Exposed strand edges, greasy side chains and charges of both signs lie close together on this site, so a binder has to cover nonpolar surface while replacing the hydrogen bonds that water supplies. The target is a glycosyltransferase 2-like domain-containing protein from Gordonibacter sp. An230.

Target sequence: MSCGKGGAMRAAEGKACDYDVVVRAACAEPTLSVIVAVHDMEANGYLADLLASFDAQDCEAGRVEYVLADDCSSDGSLAQAVAWAEGRDDATVIHLYENMRQGAARNRAIDESRGRWFSIVDADDAVSSDYASSILVAADETGADAIVVRWIQLADEGMKPIAKTRQEAAREVTPHER

The starting design is a 64-residue minibinder with a strand and two helices: MENFDDSFAIAFSRKVKKVDNDSEAFYELLQEIQDAFNRYGLSEEEFDELAEEMVAEVLKELSQ

Predicted structure:
Amino acid sequence: MSCGKGGAMRAAEGKACDYDVVVRAACAEPTLSVIVAVHDMEANGYLADLLASFDAQDCEAGRVEYVLADDCSSDGSLAQAVAWAEGRDDATVIHLYENMRQGAARNRAIDESRGRWFSIVDADDAVSSDYASSILVAADETGADAIVVRWIQLADEGMKPIAKTRQEAAREVTPHER
Amino acid sequence: MENFDDSFAIAFSRKVKKVDNDSEAFYELLQEIQDAFNRYGLSEEEFDELAEEMVAEVLKELSQ
């Protein structure tokens, strides 16, 4: 528990720490961080489906990390996420002390992520096996600010990914980006 | 009308993320993009136009 016992005192010196990092990914420089905010997704079975879809990703080891923020779940979500993350080396799990809503949970996960790129996946959704690889292909080829991937249904070929990159319009206006 | 729930992904470069903002504005705008991309089957041209306009807006919000 990295900051639970000192939280109130840290608020007097700056921003209070409102979460713990329970599991830390070993990967130092992933290309993509997949961000998930989780709240009460174990009992309904959605977290299991999501994690299985992450297990099914077809991409090179070390390229992707998963960062899951447990937003003070009351079911087995945290335990499920931790058990899953401990079985691999590319997953980080953080635990918020209070239910702070999805945006705050996502922000904490992004803050702990290390990828040059990040994407956000809803905890009640599963992703295709080419989700990460489709983003990574564009990420390797661009210095843009965003990547948008669309999977198009072809009548006799199934879903096919098409990736596009986008650049922030005012590049010179941001002398230091964080 | 068909929903493209599993048909879209958006990733952002970390270099544009602003510091320490718990505002929901970025996530609300991102949801608007997801909803727009799930509206009716977009042609390639419609997709390109929508992505250009809406992604620029969310990048601006992310960098503020």

All structures and effects here come from calculation, and none from experiment. Each round mutates the working design, the best so far, and is compared with it.

## Round 1: Position 34

Q34->R replaces a glutamine in the binder's first helix that has no lasting contact with the target. The mutation is predicted to be deleterious and is dropped. Arginine finds no partner either, while the binder shifts and its I10 leaves target V148. Local contacts don't explain the shift.

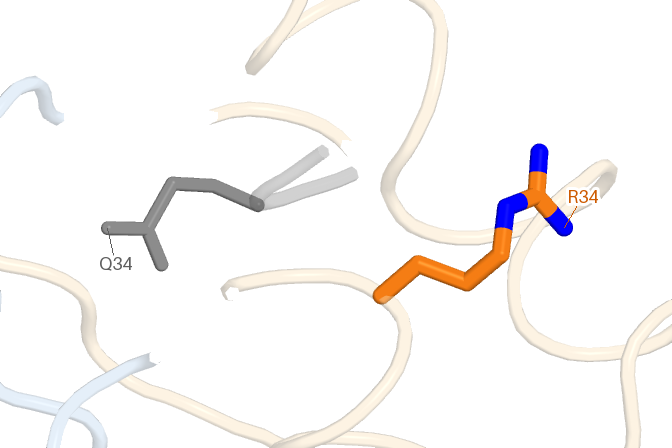
Q34->R, with the old side chain gray and the new one orange; target residues are blue in the close-ups, but none is near enough here. These views use one predicted model apiece and draw its polar contacts as dashes; the description keeps to bonds found in a majority of the models.

## Round 2: Positions 5 and 17

D5->I and K17->Y alter two binder loops, where the aspartate grazes target D125 and the lysine rests against target I110. Predicted affinity is higher, and both mutations stay. I5 meets target R150 and I152, while Y17 spans I110 and F118. Trading charges for larger nonpolar surfaces plausibly suits these patches, though the credit cannot be divided.

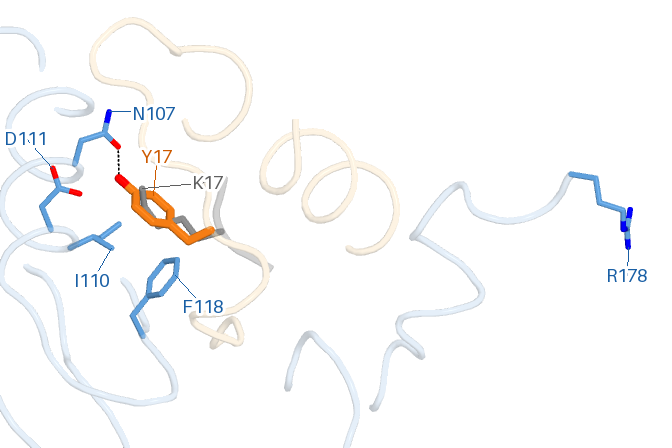
K17->Y near target N107, I110 and F118.

## Round 3: Positions 7 and 23

S7->N changes a residue whose backbone pairs with target W151, and S23->A one that only brushes target N107. The pair is predicted to be neutral, so the working design stands. N7 keeps the backbone bond, and A23 nestles against target N107 with a backbone hydrogen bond. Losses elsewhere, including binder N3's hold on target L154 and A155, may offset this.

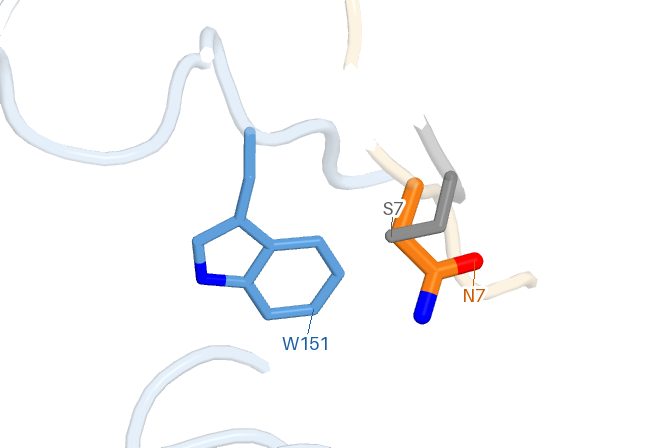
S7->N beside target W151.

## Round 4: Positions 7, 9 and 26

S7->N returns with A9->G and F26->I. Besides the serine's bond to target W151, the alanine touches Y131 and W151 and pairs with V149, and the phenylalanine lies against F118 and I120. The calculation favors the trio, which is carried forward.

Both backbone bonds survive, but G9 gives up the side-chain contacts and I26 has no stable partner in this model. The binder shifts, bringing its A11 against target S119. Smaller side chains may let it settle differently, but no single mutation can be credited.

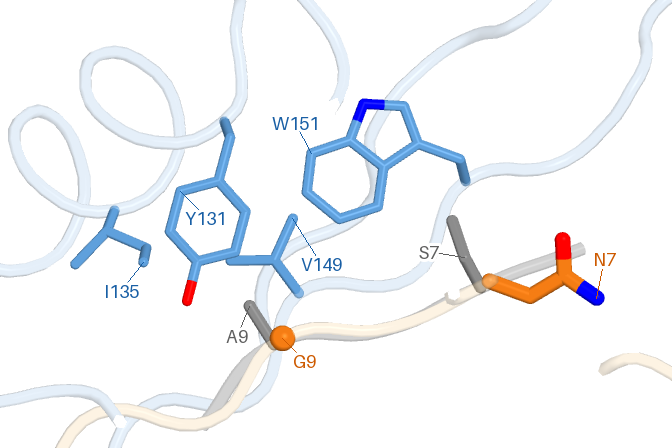
A9->G and S7->N among target Y131, I135, V149 and W151.

## Round 5: Positions 22 and 23

D22->G and S23->A sit at the start of the first helix, where the aspartate has no regular partner and the serine touches target G103. The change is predicted to be beneficial, and both are kept. In a shifted pose, both backbones hydrogen-bond to target N107, and A23 fits against R106 and N107. Small residues probably let the helix approach closely, since its first turn has free amide groups to offer.

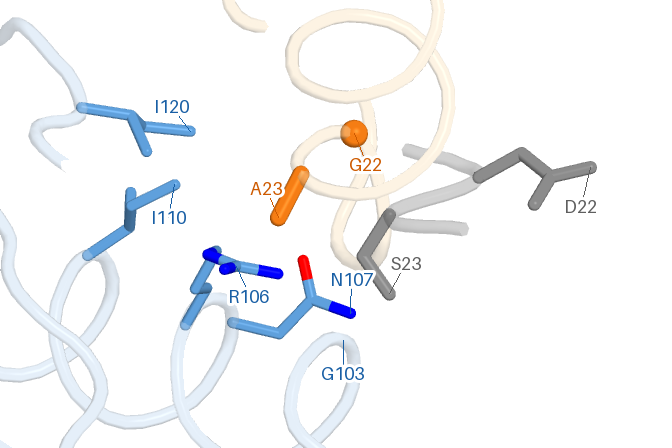
S23->A and D22->G near target G103, R106 and N107.

## Round 6: Positions 16 and 52

V16->Y replaces a loop valine resting on target D145, and E52->R a second-helix glutamate just reaching target R166. Predicted affinity is much lower, and neither is kept. Y16 hydrogen-bonds to target D145, R52 finds no partner, and the binder's N-terminal contacts rearrange. Either extra bulk in the loop or a positive charge near R166 could be responsible.

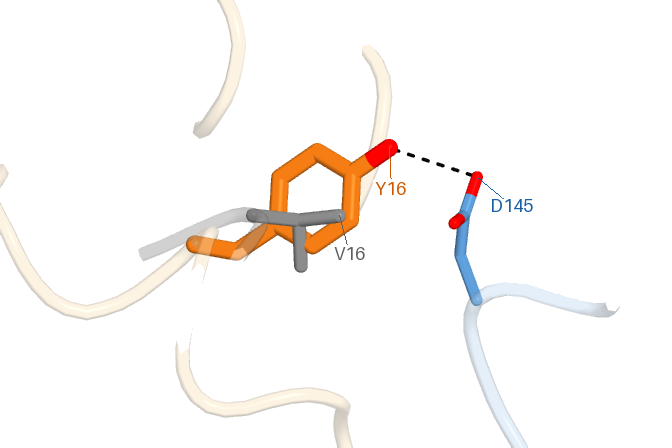
V16->Y beside target D145.

## Round 7: Position 16

V16->Y now comes alone, again replacing the valine against target D145. The calculation strongly disfavors it, so valine stays. The tyrosine reaches target D145 and R166, but the pose shifts and binder N3, I5 and P6's predecessor D6 lose contacts. Tyrosine thus suffices for a large predicted loss, perhaps because the ring fits only if other parts move.

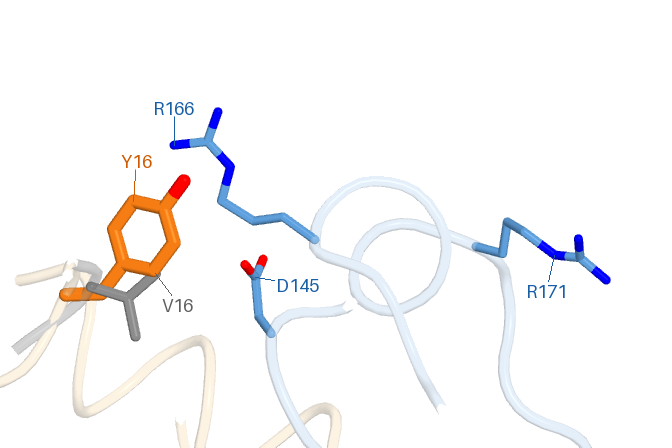
V16->Y with target D145, R166 and R171.

## Round 8: Position 6

D6->P replaces an N-terminal loop aspartate that touches target M159. Proline is predicted to be beneficial and joins the working design. It lies against target D125, while binder N3 moves from target I152 to Y46 and D49. Proline likely stiffens the loop along this path and spares it a negative charge beside an acidic patch.

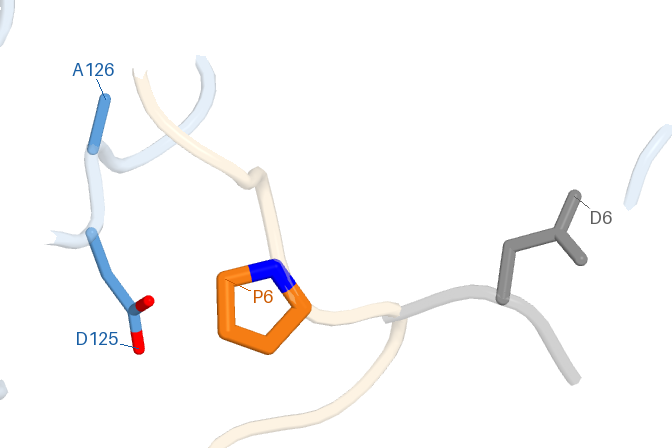
D6->P beside target D125 and A126.

## Round 9: Positions 7 and 9

N7->G and G9->A change residues that pair through their backbones with target W151 and V149. Predicted affinity falls sharply, and both are discarded. The backbone bonds persist and A9 regains target Y131 and W151, yet binder N3 loses Y46 and D49. A looser loop or a crowded strand might displace the N-terminus; this round cannot tell which.

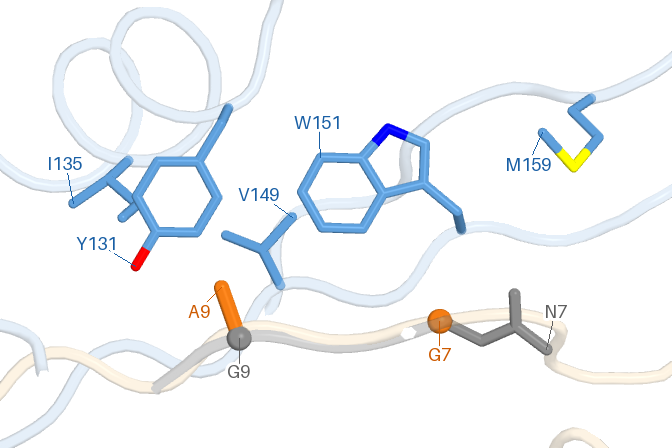
G9->A and N7->G near target Y131, V149 and W151.

## Round 10: Positions 26 and 52

I26->L and E52->V affect both helices. In the current model, the isoleucine touches target F118 and I120, and the glutamate forms a salt bridge with R166. The pair is predicted to be strongly deleterious and is set aside. The pose shifts, L26 retains only target F118, and V52 contacts nothing consistently. Poorer packing and the missing charge pair may both contribute.

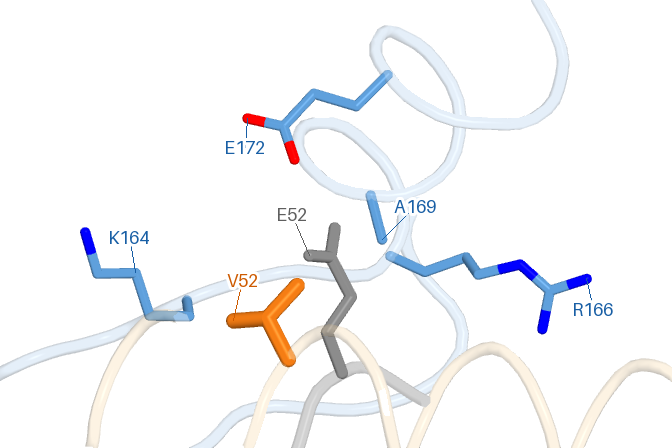
E52->V near target K164 and R166.

## Round 11: Positions 27 and 59

Y27->A removes a ring that lies along target R106 and hydrogen-bonds to D122, and L59->A shortens a side chain touching target D145, A146 and E168. The calculation heavily disfavors the pair, so the originals remain. A27 scarcely reaches target R106 and A59 loses its partners. Methyl groups are probably too short to fill these spaces.

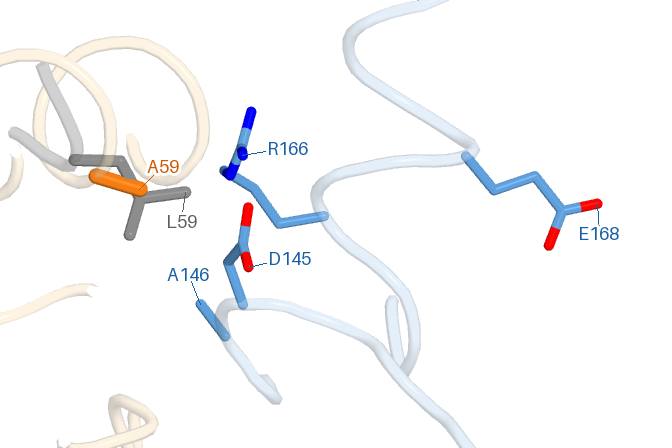
L59->A near target D145, A146 and E168.

## Round 12: Position 8

F8->M replaces a strand phenylalanine lying against target R150. Predicted affinity is far lower, and phenylalanine is retained. Methionine still touches target R150, but binder N3 loses Y46 and D49. A flat ring may support the arginine, and the neighboring binder loop, better than a flexible chain does.

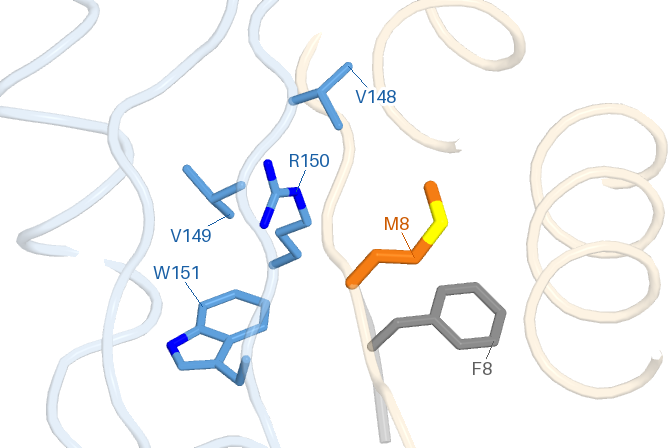
F8->M beside target V148 and R150.

## Round 13: Positions 17 and 48

Y17->S removes the ring spanning target I110 and F118, and D48->W an aspartate that forms salt bridges with target R150 and K164. Together they are predicted to be highly deleterious and go no further. S17 keeps only target F118. W48 touches V148, R150 and R171, but that surface apparently cannot make up for the lost ring and charge pairs.

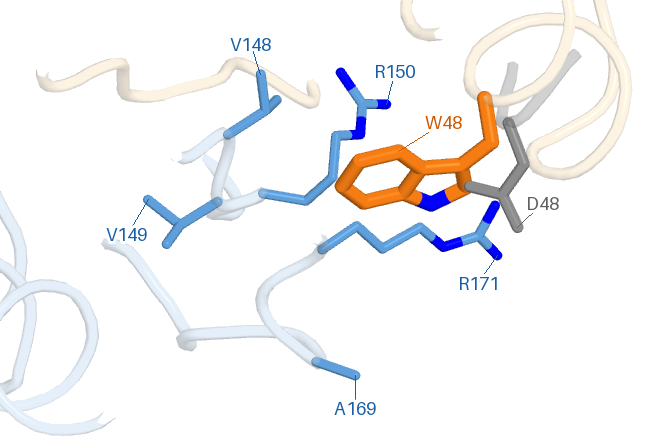
D48->W near target V148, R150 and R171.

## Round 14: Positions 1 and 22

M1->W replaces a methionine tucked against target D49, S53 and A126, and G22->N a glycine whose backbone bonds to target N107. The pair is strongly disfavored by the calculation and is dropped. The binder shifts, W1 has no settled contact, and N22 only grazes target N107. Either larger side chain may be too bulky for its place.

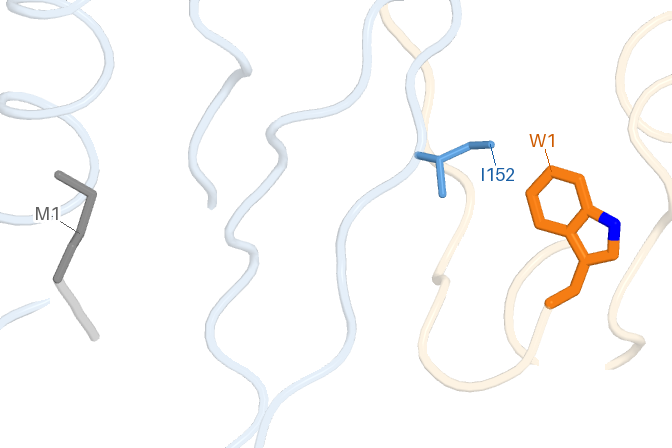
M1->W with target I152.

## Round 15: Positions 14 and 54

R14->P and M54->R come next. The binder's arginine hydrogen-bonds to target I110, S113 and G115 and pairs with the R116 backbone, while the methionine has no steady partner. Predicted affinity drops steeply, leaving the working design unchanged. P14 merely touches target R116, and R54 makes no lasting contact. Proline has no hydrogen-bond donor, making it the likelier cause, though it is not tested alone.

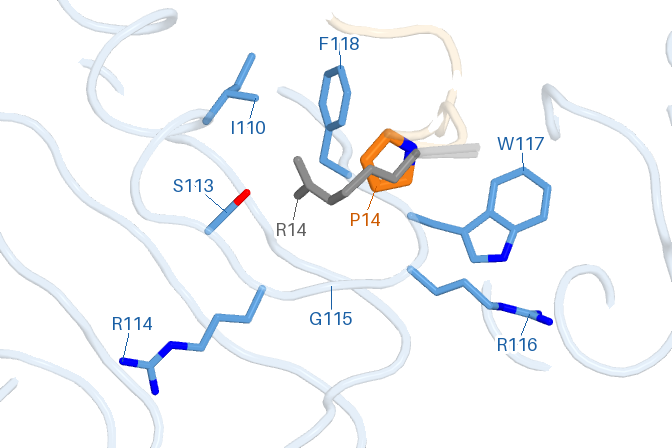
R14->P near target I110, S113, G115 and R116.

## Round 16: Positions 2, 4 and 47

E2->R and F4->I change residues whose backbones bond to target D49 and A126, respectively, while F47->I replaces a ring against target V148 and R150. The trio is predicted to be very deleterious and is not adopted. R2 gains a salt bridge with target D49 and bonds to Y46 and D124, but I4 loses its backbone pairing and I47 its contacts. Those losses seem to outweigh the gain.

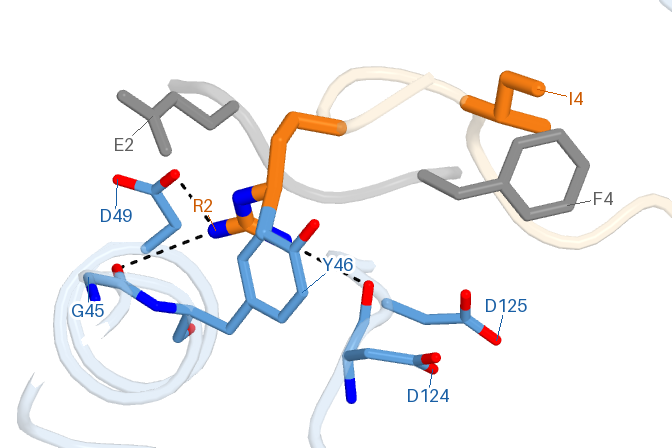
E2->R and F4->I near target Y46, D49, D124 and D125.

## What the target wants

The best design combines rounds 2, 4, 5 and 8, with a confidently modelled interface and far higher predicted affinity than the start: MENFIPNFGIAFSRKVYKVDNGAEAIYELLQEIQDAFNRYGLSEEEFDELAEEMVAEVLKELSQ

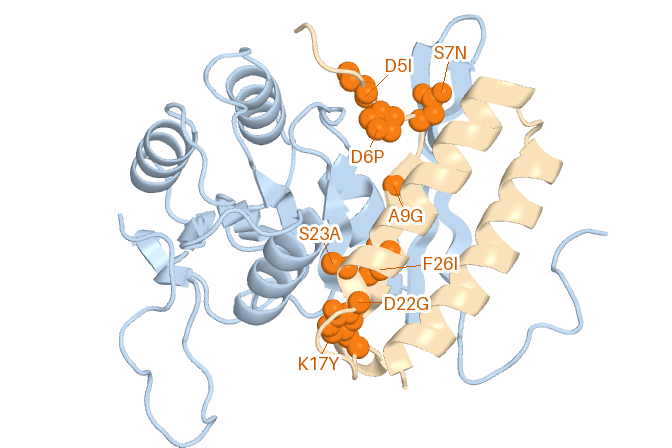
The final complex, with the target pale blue, the binder pale orange and side chains that differ from the start as orange spheres.

The predictions favor a binder whose residues 7 to 14 pair through their backbones with target D145 to W151 on one side and R116 and F118 on the other. Along this stretch, they favor an aromatic F8, the N7 and G9 combination, and R14 as a hydrogen-bond donor. P6 appears to steer the N-terminus toward target Y46, D49 and D125.

Around the strand, the preferred designs put binder Y17 and I26 on the nonpolar patch of target I110, F118 and I120, with small G22 and A23 against N107. Binder Y27, F47 and L59 supply large contact surfaces, and acidic D48 and E52 answer target R150, K164 and R166. Most of these preferences rest on grouped mutations.

The clearest substitutions to avoid, each tested alone, are tyrosine at binder position 16, methionine at 8 and, less severely, arginine at 34. The calculations also caution against proline at 14, shrinking the large contact residues, and removing the acids that face the target's basic patch.